A DUF1330 domain protein and a two-helix minibinder: a case study in interface chemistry

Target, a DUF1330 domain-containing protein from Bacteria: MTAYISITREKTRDPELFEEYKSKVRSTLAAYGAVILANQGRHDVLEGAPTEGVVLLKFSTYDDALAWYHSEAYQSVSVPRLQGSDHRYVIFDGMDGS

Starting binder, a minibinder of 80 residues: SPPPSPPEAEALRVIAFLRRQLRAARRQLAAVRRARAQGEIGGEEGEEAEREARRDVRVYRQRLRRQYRYYYEMFRAQQQ

Co-folded model of the target and the binder:
């Protein structure tokens, strides 16, 4: 079943560290068959806490999404993101045929 | 027992990596708290520095917990 990761950037404390992360993260995705469906485009927060940006990732399976997040490649390159910004990551199943 | 498969070995390396990051974050928090106690940073700057250091500890602790759960569920439970 197709799975997704939604990523909302809640706060950027250090833009330089966030940019360092951005320059490295894309290369971690290919081995897991990830497709970037949205990447920091236009958004509006209709209800709830503020968000500075939104990313949506698509994976062939839930386990592929988990494997990416827990991979050595992703965990190591994401250190500057953790140091310089706050995000919320949610993995969820899609529907059949999505 | 047999050596871990490449994916299991990778998961174990990530646990070790996160343990190192958590230790470093704890050392940084202690350093910030010491600097505040010594008057080297204070007021709003000191409060923000400590808040950031505490956040880093919390985040790495949570990541480490998730990594242990992932490791167990993907590699130990499957072997049962």
């Amino acid at each position: 079943m197709t799975a997704y990761i939604s990523i909302t950037r809640e706060k950027t404390r250090d833009p330089e560290l966030f940019e360092e992360y951005k320059s490295k993260v894309r290369s971690t995705l290919a081995a897991y068959g990830a497709v970037i469906l949205a990447n920091q485009g236009r958004h509006d927060v209709l209800e709830g806490a503020p968000t500075e940006g939104v990313v949506l990732l698509k994976f062939s399976t839930y386990d592929d999404a988990l494997a990416w997040y827990h991979s050595e490649a992703y965990q190591s390159v994401s250190v500057p993101r953790l140091q310089g910004s706050d995000h919320r990551y949610v993995i969820f199943d899609g529907m059949d045929g999505s | 027992s047999p050596p871990p498969s490449p994916p299991e070995a990778e998961a174990l390396r990530v646990i070790a990596f996160l343990r190192r990051q958590l230790r470093a974050a704890r050392r940084q928090l202690a350093a910030v708290r010491r600097a505040r106690a010594q008057g080297e940073i204070g007021g709003e700057e000191g409060e923000e520095a400590e808040r950031e250091a505490r956040r880093d500890v919390r985040v790495y602790r949570q990541r480490l917990r998730r990594q242990y759960r992932y490791y167990y569920e993907m590699f130990r439970a499957q072997q049962q």

The structures and the binding outcomes described here were all computed, none measured, so every effect on binding should be read as a prediction.

The binder met the target with two helices. Its site lay mostly on helical residues of the target, from Leu66 to Gln83, and mixed three kinds of surface: a polar and charged stretch around Glu72 and Gln75, an apolar patch formed by Val79 and Leu82, and the aromatic ring of His70 beside Leu66. Arg13 and Asp86 of the target added charge nearby. In the starting model, the binder's helix 1 set Glu10, Arg13 and Val14 near the target's Glu72, and Phe17 against Ser76 and Val79. Helix 2 brought Val59 and Tyr60 to Leu82, Arg63 to Gln75 and Ser78, and Gln67 and Tyr70 to His70. Each mutant below was built on the running best, which at first was this starting design.

Entry: R13S with R66Y, binder against the target, a predicted regression from the running best. Arg13, on helix 1, had formed a salt bridge with the target's Glu72 and lain against it. Ser13 kept only a hydrogen bond to that residue. Position 66, on helix 2, touched the target's His70 lightly before and after. The lost charge pairing may explain the result, though the two mutations were not separated. The running best was unchanged.

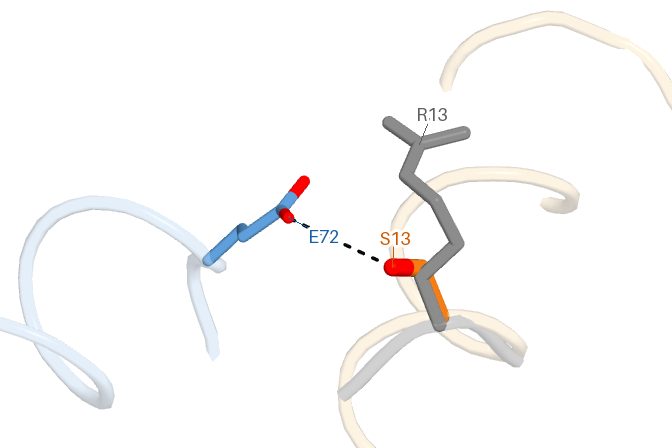
R13S beside the target's Glu72, with the old side chain in gray, the new one in orange and the target's residue in blue. Here and below, any dashes link polar atoms that lie close in one sampled model; some don't hold up in repeat predictions, and the text doesn't count them.

Incorporating E10D and R66N was predicted to reduce affinity. Glu10, near the start of helix 1, had made a hydrogen bond to the backbone of the target's Glu72 and rested against that residue, despite the like charges. Asp10 lost both contacts but left its negative charge near Glu72. Asp is one carbon shorter than Glu, so reduced reach probably mattered. Asn66 still only grazed His70, while the unmutated Arg63 lost its packing on Gln75. The share of each mutation stayed unknown, and neither was kept.

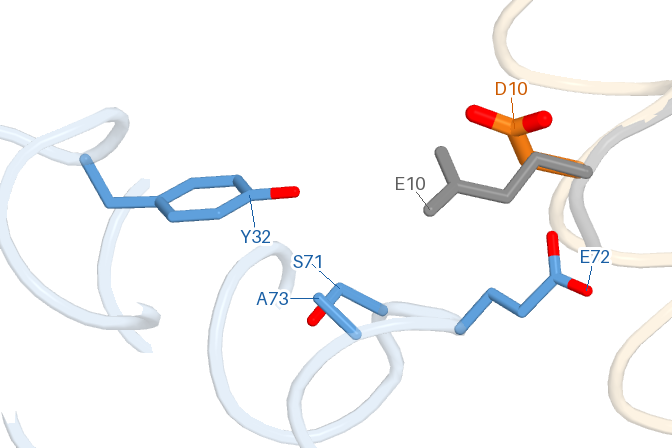
E10D, with Tyr32, Ser71, Glu72 and Ala73 of the target.

R55H was likely, relative to the running best, to be detrimental to binding the target, according to the prediction. Arg55, on helix 2, had reached the target's Asp86 in a salt bridge while packing against the target's Arg13, a neighbor of like charge. His55 formed a hydrogen bond to that Arg13 and lost the link to Asp86. One favorable contact had replaced another, and the contacts alone do not settle why the mutant fared worse. Arg55 stayed in the running best.

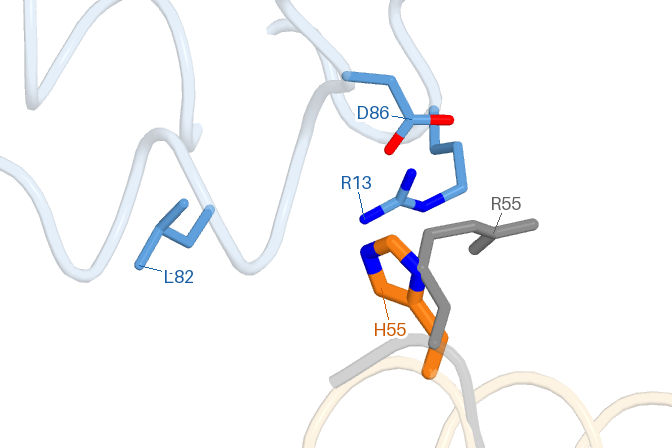
R55H, with Arg13, Leu82 and Asp86 of the target.

With Y70M applied to the binder, binding was predicted to go down, and by a large margin. Tyr70, toward the end of helix 2, had laid its aromatic ring against the target's Leu66 and His70. The mutant's placement on the target could not be modelled reliably, so no new contacts can be described. Met is apolar and flexible but has no ring, and the loss of aromatic packing is a reasonable inference for the failure. Tyr70 was retained.

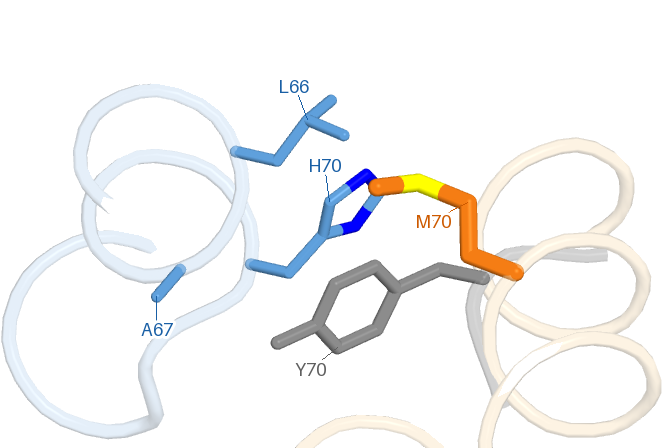
Y70M laid onto the earlier design's pose, with Leu66, Ala67 and His70 of the target.

In the presence of Y70H, predicted binding to the target appeared greatly diminished. The same Tyr70 contacts with Leu66 and His70 were at stake, and again the model gave no dependable arrangement of the mutant. His does have a ring, but a smaller and more polar one than Tyr, which probably suits the apolar side of Leu66 less well. The running best kept its Tyr.

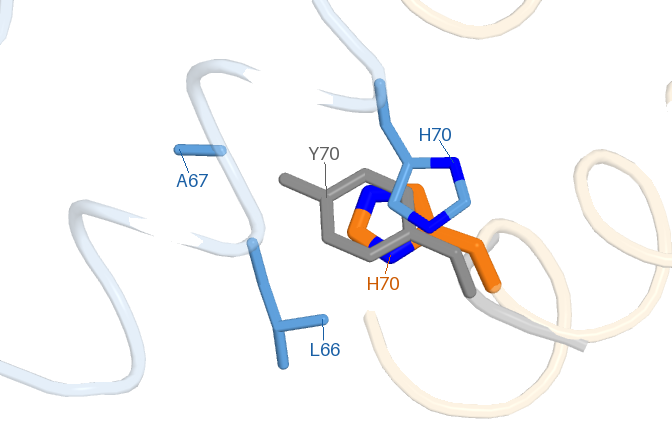
Y70H, with Leu66, Ala67 and His70 of the target.

Predicted binding verdict, R13A in the binder: worsened. This mutation tested position 13 by itself. Arg13 had paired its positive charge with the target's Glu72, whereas Ala13 held no lasting contact with the target. Ala has neither the charge nor the length to replace that interaction, which is the likely reason for the loss. Arg13 remained in place.

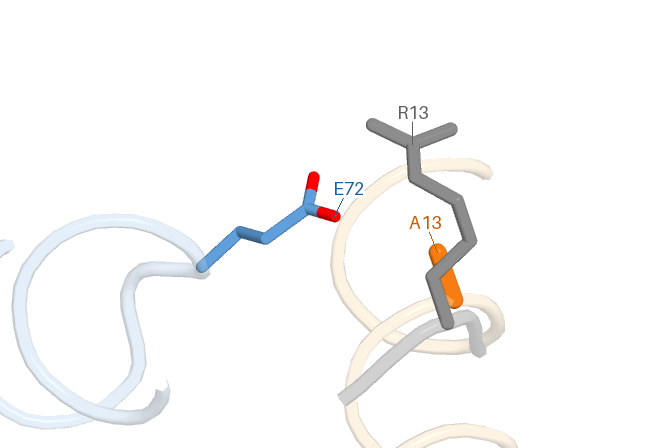
R13A beside the target's Glu72.

Entry: Q67N with Y70L, binder against the target, a large predicted regression from the running best. These helix 2 neighbors both served the target's His70. Gln67 had hydrogen-bonded to its side chain and its backbone and packed on it, while Tyr70 had covered it together with Leu66. The mutant had no trustworthy pose, so its contacts are unknown. Asn is shorter than Gln, and Leu lacks an aromatic ring; either change could have hurt, and the pair cannot be divided. Both were dropped.

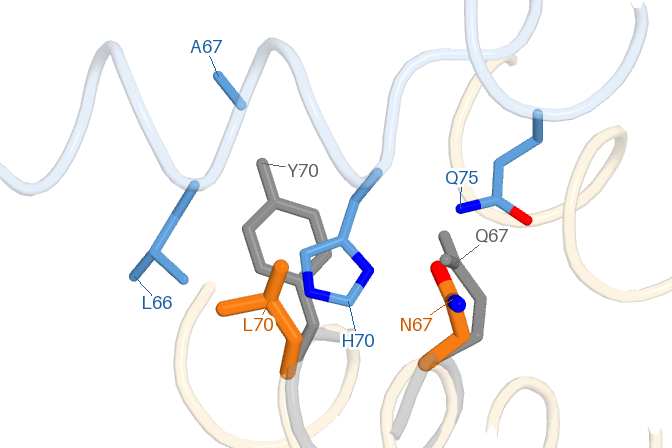
Q67N and Y70L laid onto the earlier design's pose, with Leu66, Ala67, His70 and Gln75 of the target.

Incorporating M74N was predicted to reduce affinity. Met74, near the far end of helix 2, had made only marginal contact with the target's Asp63, and Asn74 made no steady contact at all. So small a change at the interface does not explain the outcome. The mutation was not carried forward.

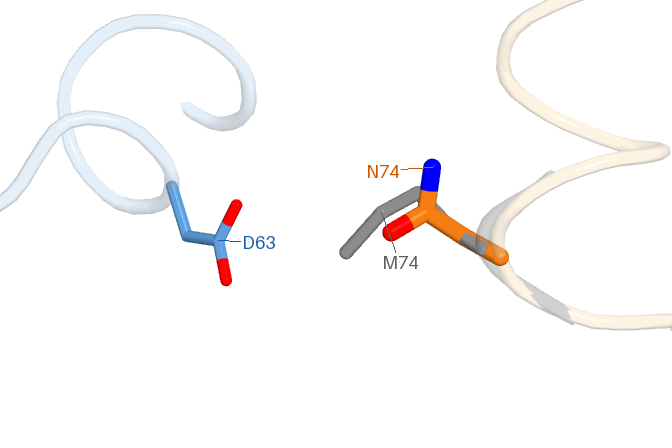
M74N beside the target's Asp63.

F17L together with V59R was likely, relative to the running best, to be strongly detrimental to binding the target, as predicted. Phe17, in the middle of helix 1, had packed on Ser76 and Val79 of the target, and Val59, on helix 2, had rested on Leu82. No credible pose emerged for the mutant. Leu is smaller than Phe, and Arg puts a charge where an apolar side chain had met Leu82, so each change plausibly suited the patch poorly. Which did the damage is unresolved, and the running best kept Phe17 and Val59.

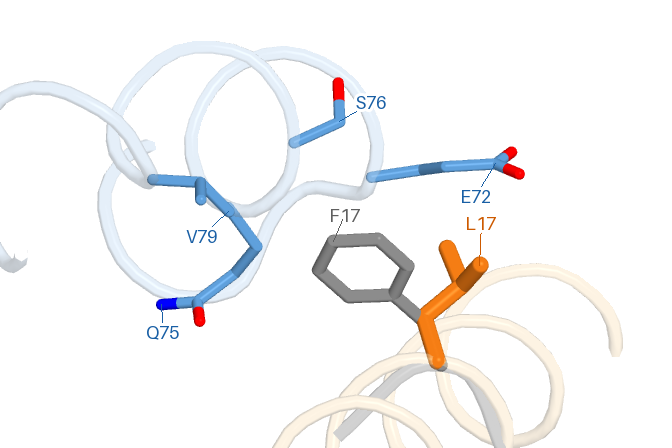
F17L laid onto the earlier design's pose, with Glu72, Gln75, Ser76 and Val79 of the target.

With V14I and R55E applied to the binder, binding was predicted to go down sharply. Val14, on helix 1, had packed between Glu72 and Gln75 of the target. Arg55 had bridged to Asp86 while lying near the target's Arg13. The mutant could not be placed with confidence. Val to Ile adds only a little apolar bulk, while Arg to Glu reverses a charge and would set like charges near Asp86; the latter looks the more disruptive change, but no mutant separated them. Neither was adopted.

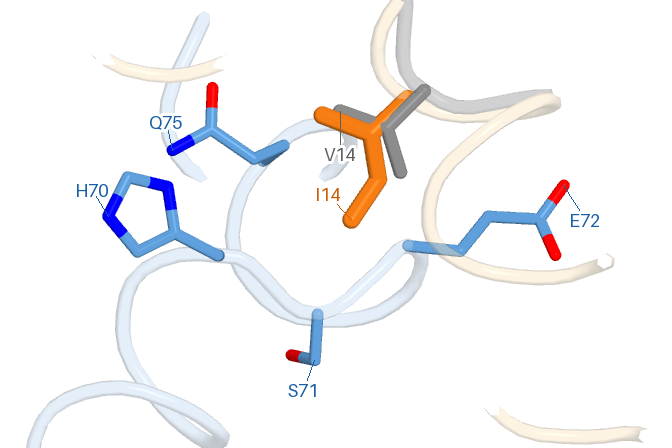
V14I laid onto the earlier design's pose, with His70, Ser71, Glu72 and Gln75 of the target.

In the presence of L18F, predicted binding to the target appeared essentially unaffected. Leu18, next to Phe17 on helix 1, had only skimmed the target's Gln75. Phe18 packed on Gln75 and Val79. Elsewhere, Tyr60 exchanged its packing on Leu82 for a hydrogen bond to Gln83, Arg55 lost its salt bridge with Asp86, and Gln67 gave up its bond to the backbone of His70 but gained one to Gln75. The added aromatic contact may have been offset by these losses. Leu18 stayed in the running best.

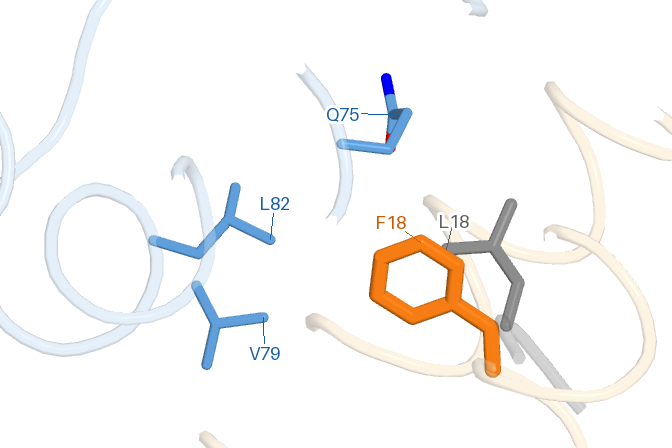
L18F, with Gln75, Val79 and Leu82 of the target.

Predicted binding verdict, R63I and Y70F in the binder: about steady. Arg63, on helix 2, had hydrogen-bonded to Gln75 and Ser78 of the target and packed on Gln75 and Leu82, with the like charge of Arg81 close by. Ile63 kept only the packing on Leu82. Phe70 still covered Leu66 and His70 and also met Ala67, while Val59 lost its contact with Leu82. Removing a charge near Arg81 may have balanced the lost hydrogen bonds, and the ring at position 70 was preserved. The running best did not change.

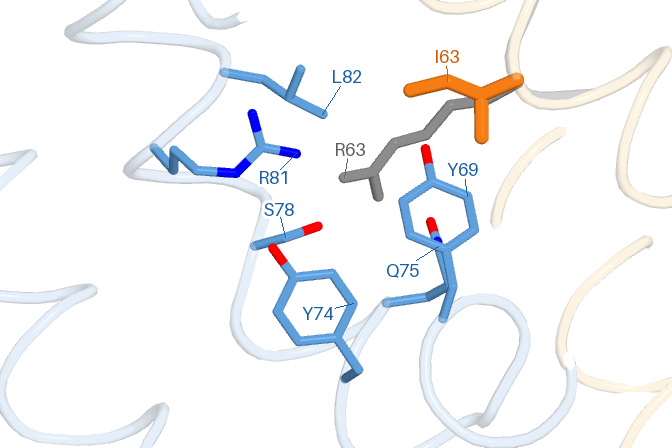
R63I, with Tyr69, Tyr74, Gln75, Ser78, Arg81 and Leu82 of the target.

Entry: E52T, binder against the target, predicted to bring almost no change from the running best. Glu52, early in helix 2, had formed a salt bridge with the target's Arg13. Thr52 had no steady contact there, and Gln67 also lost its hydrogen bond to the backbone of His70. The salt bridge apparently contributed little, perhaps because charges exposed to water gain less from pairing. Glu52 was kept.

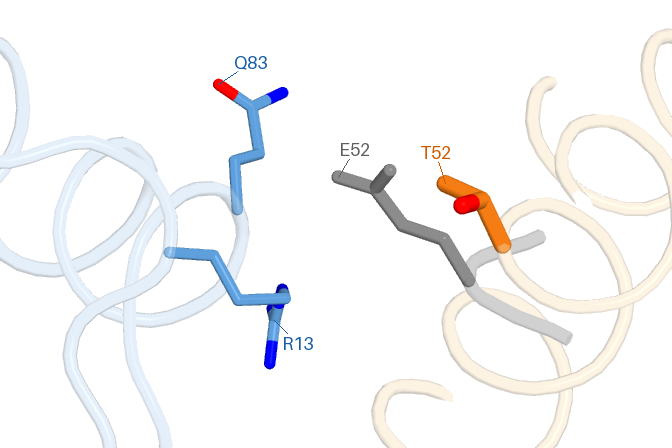
E52T, with Arg13 and Gln83 of the target.

Incorporating E52Y was predicted to leave affinity about as it was. Here the salt bridge between Glu52 and the target's Arg13 gave way to packing of the Tyr ring on that same Arg13, and the binder's Arg55 gained packing on Asp86. A large ring can lie against an Arg side chain, so one form of contact probably stood in for another. The mutation was not carried forward.

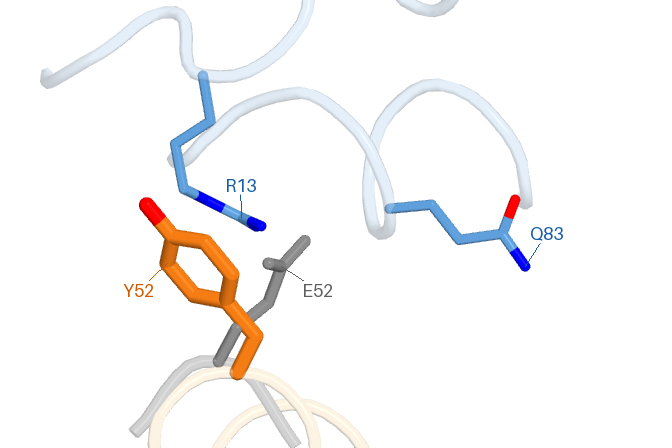
E52Y, with Arg13 and Gln83 of the target.

R55M with Y60Q was likely, relative to the running best, to be roughly neutral for binding the target, by prediction. Arg55 had contacted the target's Arg13 and Asp86, and Tyr60 had packed on Leu82; Met55 and Gln60 held no steady contacts. Phe17 also lost its packing on Val79. Arg63 gained a hydrogen bond to the backbone of Gln75 and no longer crowded Arg81, but it lost its packing on Gln75. That shift may have compensated in part, though the contacts do not fully account for so even a result. Arg55 and Tyr60 remained.

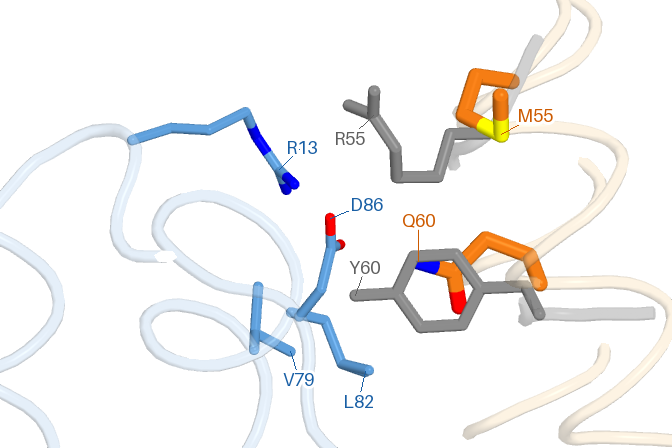
R55M and Y60Q, with Arg13, Val79, Leu82 and Asp86 of the target.

With L18W applied to the binder, binding was predicted to go up. Leu18 had scarcely met Gln75, but Trp18 formed a hydrogen bond to it and packed on Val79 and Leu82. Tyr60 gained a hydrogen bond to Gln83, and Arg66 packed on Tyr69 and His70. The mutant did lose the salt bridge from Arg55 to Asp86, the bond from Gln67 to the backbone of His70, and the packing of Tyr70 on Leu66. The broad, mostly apolar Trp ring system probably repaid those losses by covering more of the target's apolar patch. L18W was carried forward, and the running best now had Trp18.

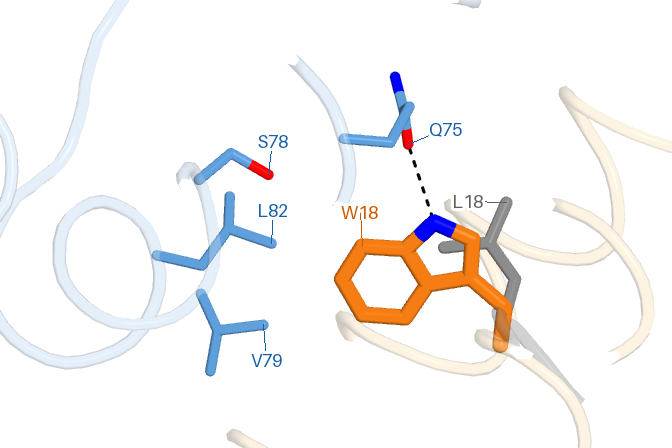
L18W, with Gln75, Ser78, Val79 and Leu82 of the target.

In the presence of Y60F and R63Q, added to L18W, predicted binding to the target appeared enhanced. Tyr60 had packed on Leu82 and hydrogen-bonded to Gln83; Phe60 packed on Val79, Leu82 and Gln83. Arg63 had bonded to Gln75 and Ser78 near the like charge of Arg81, whereas the neutral Gln63 bonded to Tyr69 and Gln75 and still packed on Leu82. Nearby, Gln21 reached Val79, Asp56 hydrogen-bonded to Gln83, and Gln67 packed on Gln75, while Arg66 lost its packing on Tyr69 and His70. A less polar ring on the apolar patch and one fewer positive charge near Arg81 may both have helped, but their shares were not separated. Both mutations were carried forward.

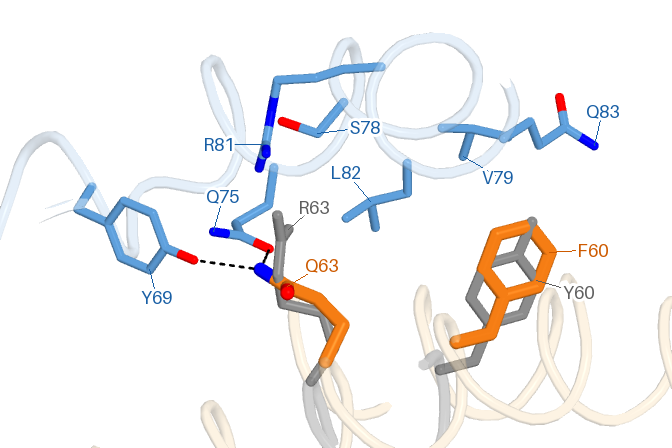
Y60F and R63Q, with Tyr69, Gln75, Ser78, Val79, Arg81, Leu82 and Gln83 of the target.

This last mutant was the overall best, predicted to bind far better than the starting design, from which it differed by L18W, Y60F and R63Q: SPPPSPPEAEALRVIAFWRRQLRAARRQLAAVRRARAQGEIGGEEGEEAEREARRDVRVFRQQLRRQYRYYYEMFRAQQQ

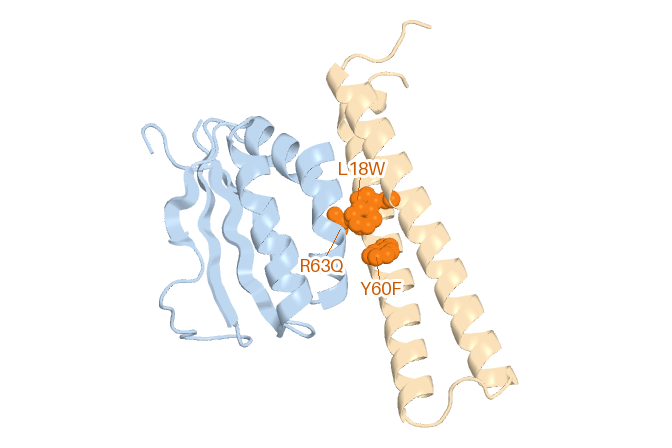
The whole final complex, with the target in pale blue, the binder in pale orange and the side chains that differ from the start as orange spheres.

Taken together, the predictions favor a binder that matches each part of this target with its own chemistry. Facing Glu72, position 13 wants a positive charge: Ala alone was worse, and Ser was worse in company with R66Y. Glu10 seems to need its full length, although Asp was tried only alongside R66N. Over Val79 and Leu82, the predictions favor broad aromatic cover: Trp at position 18 did better than Leu, where Phe made little difference, and Phe at position 60 belonged to the final improvement. Phe17 and Val59 complete this apolar surface, and replacing them together with Leu and Arg was costly.

At His70 and Leu66, position 70 wants a large aromatic ring. Met and His each failed there, Leu failed alongside Q67N, and Phe was tolerated alongside R63I. Gln67 is best kept, with the caution that its only replacement came paired with Y70L. At position 63, near Arg81, a neutral side chain able to hydrogen-bond looks preferable to Arg, though Gln was tested only with Y60F.

The edge near the target's Arg13 and Asp86 is less clear. Position 52 accepted both Thr and Tyr with little change, so its salt bridge seems dispensable. At position 55, His was worse, Met was tolerated beside Y60Q, and Glu was part of a failed pair, so Arg is the cautious choice. What to avoid, then, is losing the positive charge opposite Glu72, trading the ring at position 70 for a smaller or non-aromatic side chain, and, more tentatively, placing charge against the apolar patch.